User: The target is a Sel1 repeat family protein from Saccharospirillaceae: MLFRILQWAFHQRWLTWSKKLHGYLMKGFARLADRGDGDAQELYGFLLLFKGADQPSRSAGAQYLLRCVSVERPKVCWQLHRLYQEGKLVGFSQDSQRAQTYLDLAKQAGHPLALDLPLTEV

The starting minibinder, 69 residues long, is: SLAEDLKVLFKFVFAYAKEVRNHPSLSREERRRLMEEVFRSTVKFFRKNNGPLDEAKLRAAMEKAFGVA

The two are predicted to dock like this:
Amino acid sequence: MLFRILQWAFHQRWLTWSKKLHGYLMKGFARLADRGDGDAQELYGFLLLFKGADQPSRSAGAQYLLRCVSVERPKVCWQLHRLYQEGKLVGFSQDSQRAQTYLDLAKQAGHPLALDLPLTEV
Amino acid sequence: SLAEDLKVLFKFVFAYAKEVRNHPSLSREERRRLMEEVFRSTVKFFRKNNGPLDEAKLRAAMEKAFGVA
């Protein structure tokens, strides 16, 4: 229930008016993500990865994505493939073996970009 | 628990009401429009989740909190 309430609050237009309320919302997502809520880990992980002000914040976001990766989360699988293929994020050095592992997961999850890549062994 | 979770929802609603009430540039009419938006959104959330809600009691409490009573 708590994730649904925070998600409801996240989608309210009036929340963008208050840095204080936005801060409370982010603390709530972080708390749920730290407690192992996979939906919170995915949502907050992507927020930090794409909106984080510095490399440590974006890396913390990617770490949340690692903790919730599964075939039920195609976007997470694809993003992790990209991170290990490119090796541009602190804590996520280029790693062809891990990049291939997450590409295979992204294909299993049905991610459109993973499925559109040229054929290799499937 | 459900009760603790619902306290979080109302904490956001009434914290927002306080900011709206104290905003130096908002008229009473503008505060009422903002209150009505939040009220509708809250009622919709309870209906979607089959939660019990006394809408009249909530509206009265929000009108007081938003400074439009």

Where do they meet?

Reply: Two binder helices cover the target's mostly helical, hydrophobic stretch from Met1 to Leu25, which includes Trp8, Trp14 and Trp17. All structures and effects on binding here are computed predictions, not measurements. Each design is compared with the reference, the best so far, and its substitution carries forward only if it ranks better.

User: What does p.Leu34Arg do in the binder's second helix, where leucine rests on target Trp17?

Reply: The design ranks far better and becomes the reference. Arginine keeps that contact, binder Glu19 and Leu26 also reach Trp17, and binder Glu37 gains a salt bridge to target Arg13. The flat, charged guanidinium group may suit the tryptophan ring.

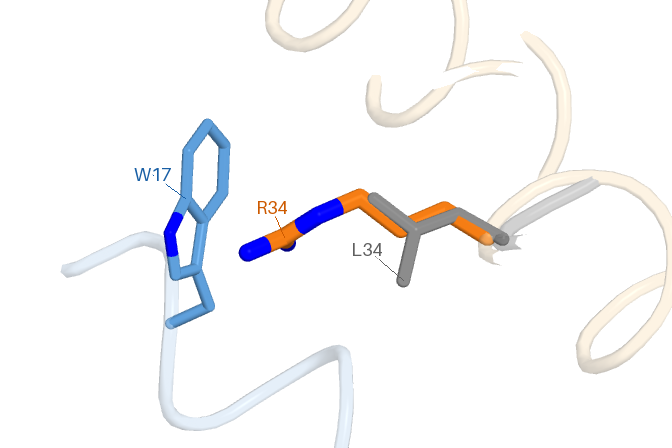
Binder p.Leu34Arg beside target Trp17, with the old side chain gray, the new one orange and target residues blue. Throughout, dashed lines are the polar contacts of just the one model drawn; the discussion ignores those that don't recur across predictions.

User: Binder Val8, in the first helix, touches target Leu2. How does p.Val8Leu fare?

Reply: It ranks far worse. Leucine contacts target Leu6 instead, suggesting that the longer side chain cannot settle where valine fits.

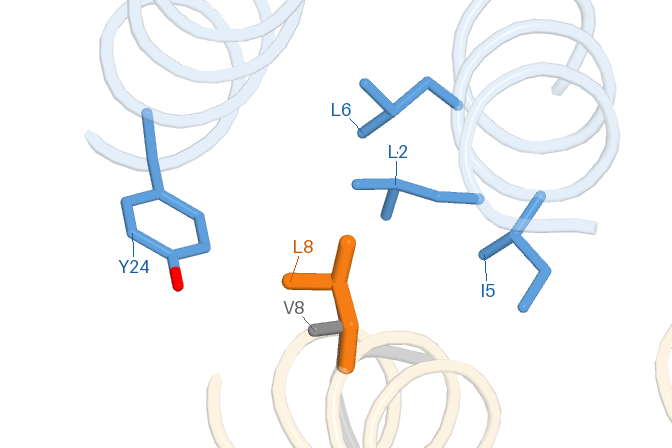
Binder p.Val8Leu with target Leu2, Ile5, Leu6 and Tyr24.

User: And p.Tyr16Phe? That tyrosine lies against target Trp14, Trp17 and Leu21.

Reply: This one ranks worse. Phenylalanine keeps those partners, but binder Glu19 stops packing against target Trp17, while binder Ser41 gains a hydrogen bond to target Trp14. The hydroxyl may help arrange its surroundings.

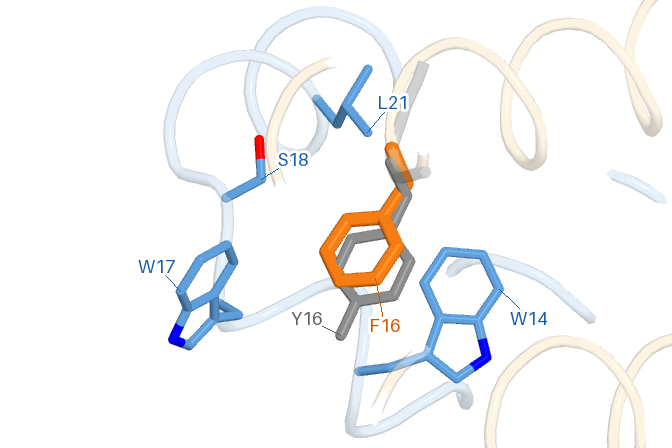
Binder p.Tyr16Phe among target Trp14, Trp17, Ser18 and Leu21.

User: Binder Glu37 pairs with target Arg13 and touches Trp14. What about p.Glu37Val?

Reply: Valine ranks worse. It forms no salt bridge and only grazes Trp14. A short, branched side chain probably offers too little reach and suits the helix less well.

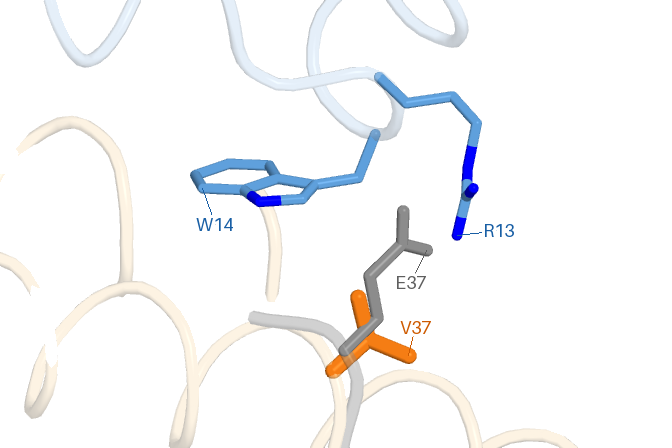
Binder p.Glu37Val near target Arg13 and Trp14.

User: What happens with p.Val13Tyr, where valine just brushes target Trp8 and Trp14?

Reply: The result ranks far worse. No reliable binding arrangement is predicted, so the new contacts are unknown. A large ring may simply lack room here.

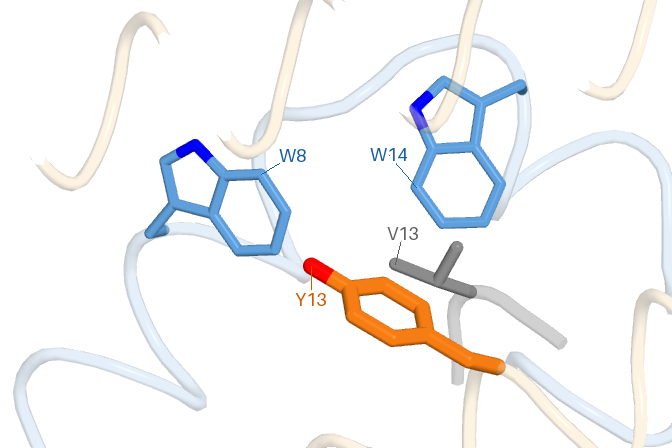
Binder p.Val13Tyr with target Trp8 and Trp14.

User: Binder Phe12 nestles among target Leu6, Leu15, Tyr24 and Leu25. How does p.Phe12Tyr compare?

Reply: It ranks worse than the reference. Tyrosine hydrogen-bonds to the backbone of target Leu25 but loses Leu15, and the salt bridge to target Arg13 disappears. A polar hydroxyl is probably costly in this greasy patch.

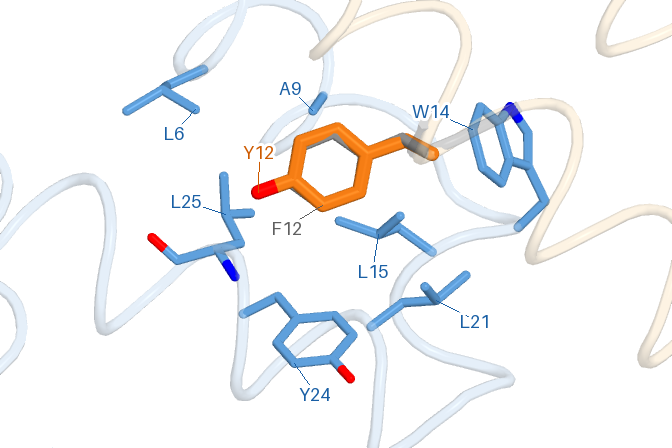
Binder p.Phe12Tyr amid target residues including Leu6, Leu15, Tyr24 and Leu25.

User: And p.Leu6His, at a binder leucine that hardly reaches target Ile5?

Reply: The ranking is essentially unchanged. Histidine is equally peripheral, which may explain the tolerance. The salt bridge to target Arg13 goes here too, so it seems dispensable.

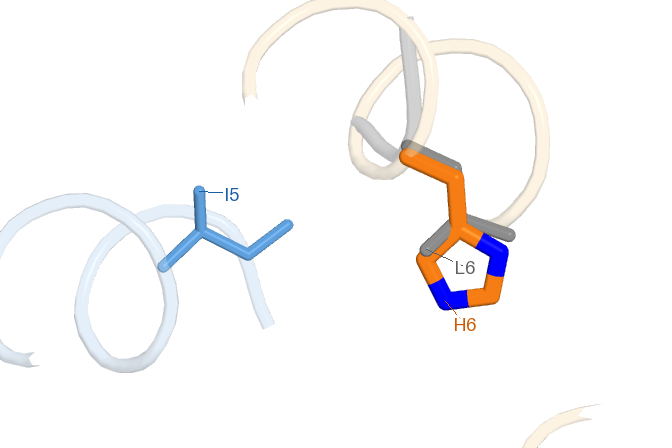
Binder p.Leu6His beside target Ile5.

User: The reference has Arg34 against target Trp17. What does p.Arg34Lys do?

Reply: Lysine ranks worse, so arginine stays. Contact with Trp17 becomes faint, which suggests that arginine's broad, flat end supplies something positive charge alone does not.

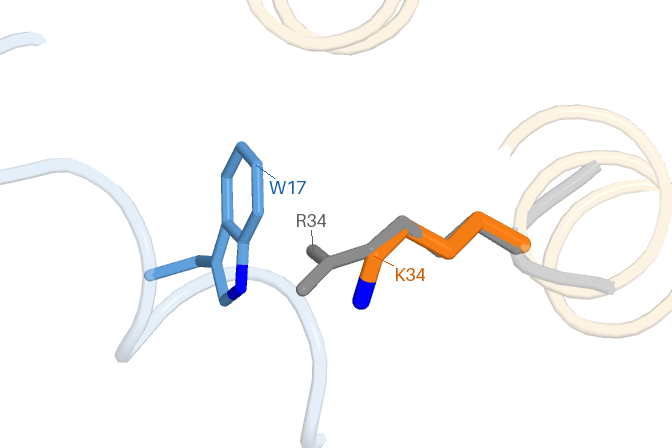
Binder p.Arg34Lys next to target Trp17.

User: Binder Ser41 has a backbone hydrogen bond with target Trp8 and also bonds to Gln12. What about p.Ser41Met?

Reply: That design ranks far worse. Methionine trades those bonds for packing against target Ile5 and Trp8, and the binder shifts. Its Glu4 and Val8 now meet target Arg31, while its Asp5 leaves target Met1 and Leu2 for Arg35. The added bulk probably pushes the binder out of place.

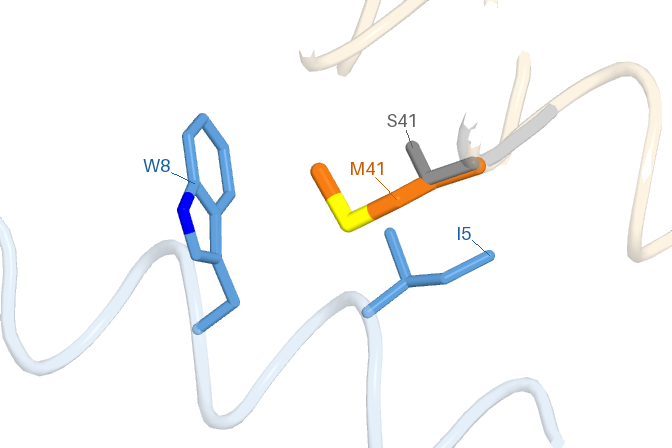
Binder p.Ser41Met with target Ile5 and Trp8, the old binder laid onto the new pose.

User: How about p.Glu19Leu? The glutamate touches target Trp17 and hydrogen-bonds to Ser18.

Reply: It ranks about level. Leucine only skims target Trp17, Ser18 and Leu21, and some neighboring packing is lost. Binder Ser41 gains a hydrogen bond to target Trp8, which might compensate.

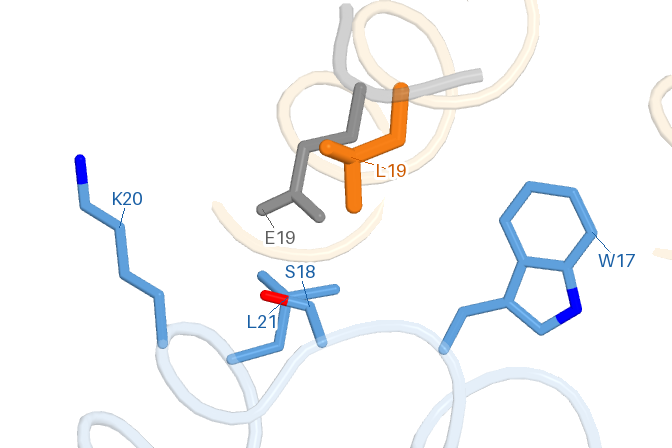
Binder p.Glu19Leu near target Trp17, Ser18, Lys20 and Leu21.

User: Binder Asp5 sits against target Met1 and Leu2, hydrogen-bonding to the latter's backbone. What follows from p.Asp5Ala?

Reply: The design ranks worse. Alanine retains only Met1, and the missing hydrogen bond likely loosens the hold on the start of the target chain.

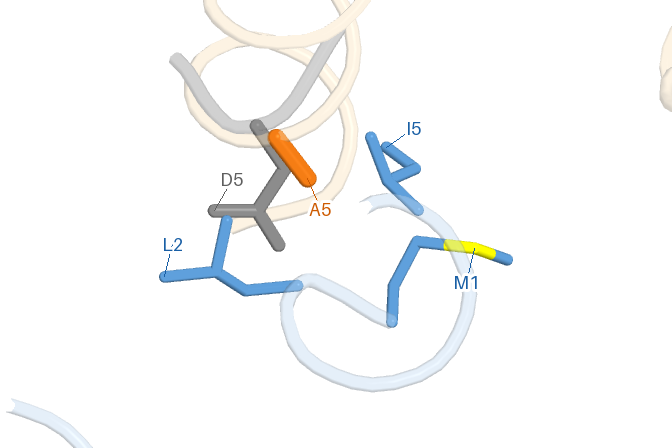
Binder p.Asp5Ala with target Met1, Leu2 and Ile5.

User: And p.Ala15Ile, where alanine makes glancing contact with target Leu21?

Reply: There is no real change in rank. Isoleucine packs against target Lys20 and Leu21, but extra contact here apparently adds little.

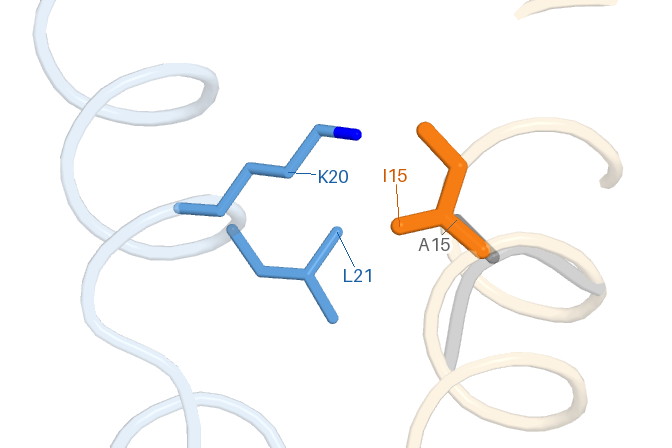
Binder p.Ala15Ile beside target Lys20 and Leu21.

User: What does p.Ser41Val do to the serine that bonds with target Trp8 and Gln12?

Reply: It ranks worse. Like methionine, valine lies against target Ile5 and Trp8 without those bonds, and binder Asp5 gives up its bond to target Leu2 as the first helix engages target Arg31 and Arg35. Both results point to a need for something small and polar.

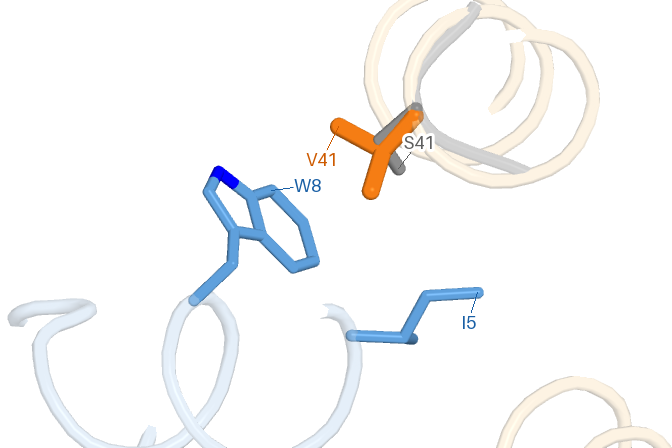
Binder p.Ser41Val with target Ile5 and Trp8, the old binder overlaid on the new pose.

User: How does p.Asp5Trp fare, given aspartate's contacts with target Met1 and Leu2?

Reply: Tryptophan ranks far worse. It reaches target Met1 and Ile5 but makes no backbone bond. Binder Leu2 also loses target Met1, and the bridge to target Arg13 breaks. Bulk seems a poor replacement for aspartate's hydrogen bond.

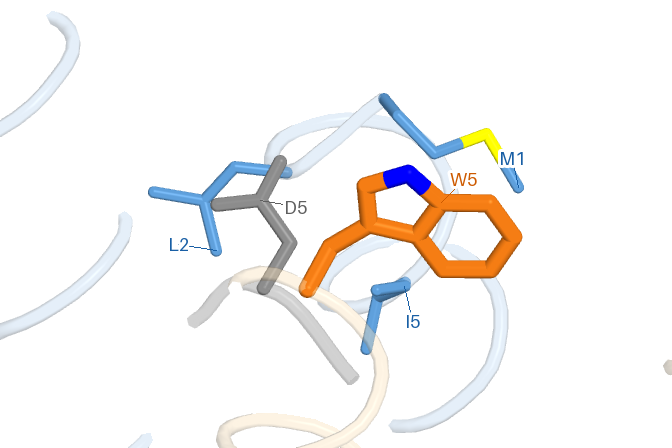
Binder p.Asp5Trp near target Met1, Leu2 and Ile5.

User: What about p.Phe12Met, replacing the ring that contacts target Leu6, Leu15, Tyr24 and Leu25?

Reply: The two rank about the same. Methionine touches target Ala9, Leu15 and Tyr24. Taken with the tyrosine result, this suggests that being nonpolar matters more here than being aromatic.

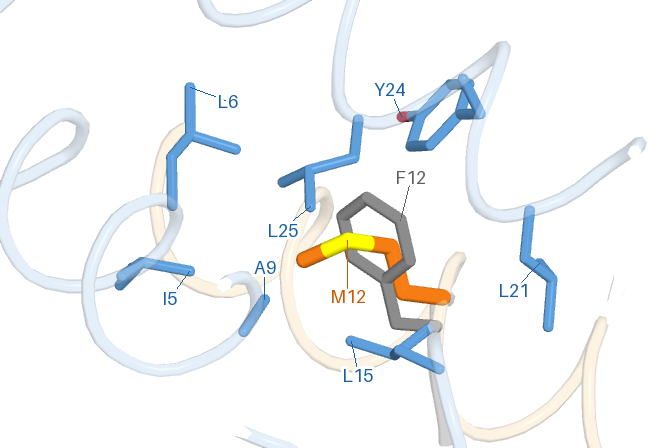
Binder p.Phe12Met amid target residues including Leu6, Ala9, Leu15 and Tyr24.

User: Binder Lys48 has no consistent partner on the target. What does p.Lys48Glu do?

Reply: The ranking holds steady. Glutamate finds no partner either, so the charge here probably matters little, although binder Glu37 loses its bridge to target Arg13.

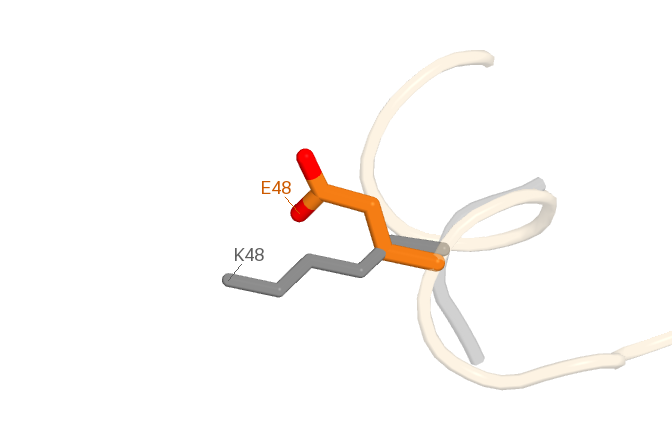
Binder p.Lys48Glu, with no target residue close enough to draw.

User: And p.Glu19Met, at the glutamate that meets target Trp17 and Ser18?

Reply: It ranks on a par with the reference. Methionine packs against both without the hydrogen bond. Nearby gains and losses may cancel, with binder Phe12, for example, exchanging target Leu6 for Leu21.

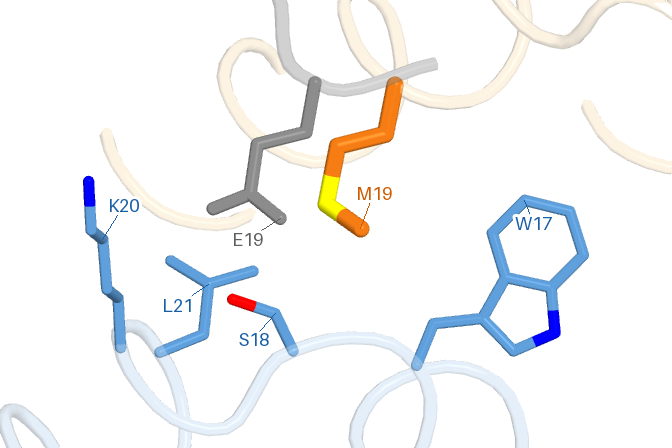
Binder p.Glu19Met with target Trp17, Ser18, Lys20 and Leu21.

User: What happens with p.Ala15Gly, at the alanine that grazes target Leu21?

Reply: This design ranks better and becomes the reference. Glycine still only grazes Leu21, and binder Tyr16 loses its contact with that residue. The contacts do not explain the gain.

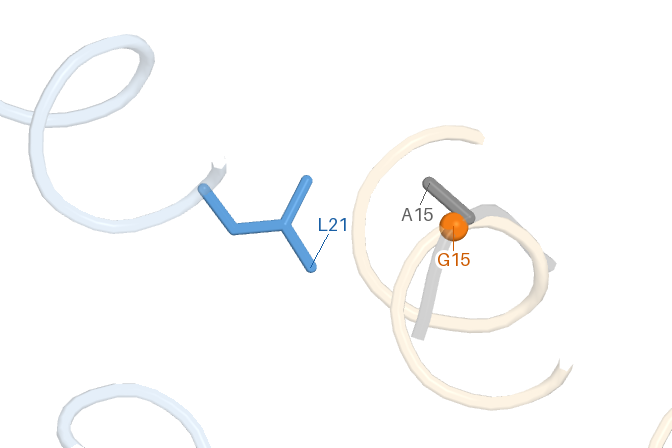
Binder p.Ala15Gly beside target Leu21.

User: Which design is best overall?

Reply: The one carrying p.Leu34Arg + p.Ala15Gly, which ranks far better than the start and has a confidently predicted interface. Its sequence is: SLAEDLKVLFKFVFGYAKEVRNHPSLSREERRRRMEEVFRSTVKFFRKNNGPLDEAKLRAAMEKAFGVA

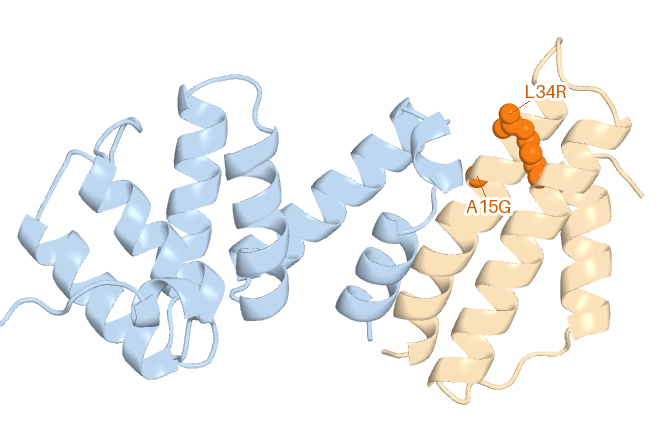
The final complex, with the target pale blue, the binder pale orange and p.Leu34Arg + p.Ala15Gly marked by orange spheres.

User: What does this target want from a binder?

Reply: The predictions favor a close-fitting hydrophobic face with well-placed polar groups. On the binder's first helix, that means Asp5 for the target's Leu2 backbone, compact valines at 8 and 13, nonpolar phenylalanine or methionine at 12, glycine at 15, and Tyr16 against target Trp14 and Trp17.

On the second helix, they favor Arg34 against target Trp17, Glu37 beside target Trp14, and small, polar Ser41 for target Trp8 and Gln12. Binder Val38, Phe45 and Asn49 also line the modelled interface, though no substitution tests them. Binder positions 6, 19 and 48 tolerate the changes tried.

The predictions argue against added bulk at binder positions 8, 13 and 41, adding a hydroxyl at 12 or removing it at 16, and giving up the hydrogen bonds at 5 or 41 for hydrophobic contact.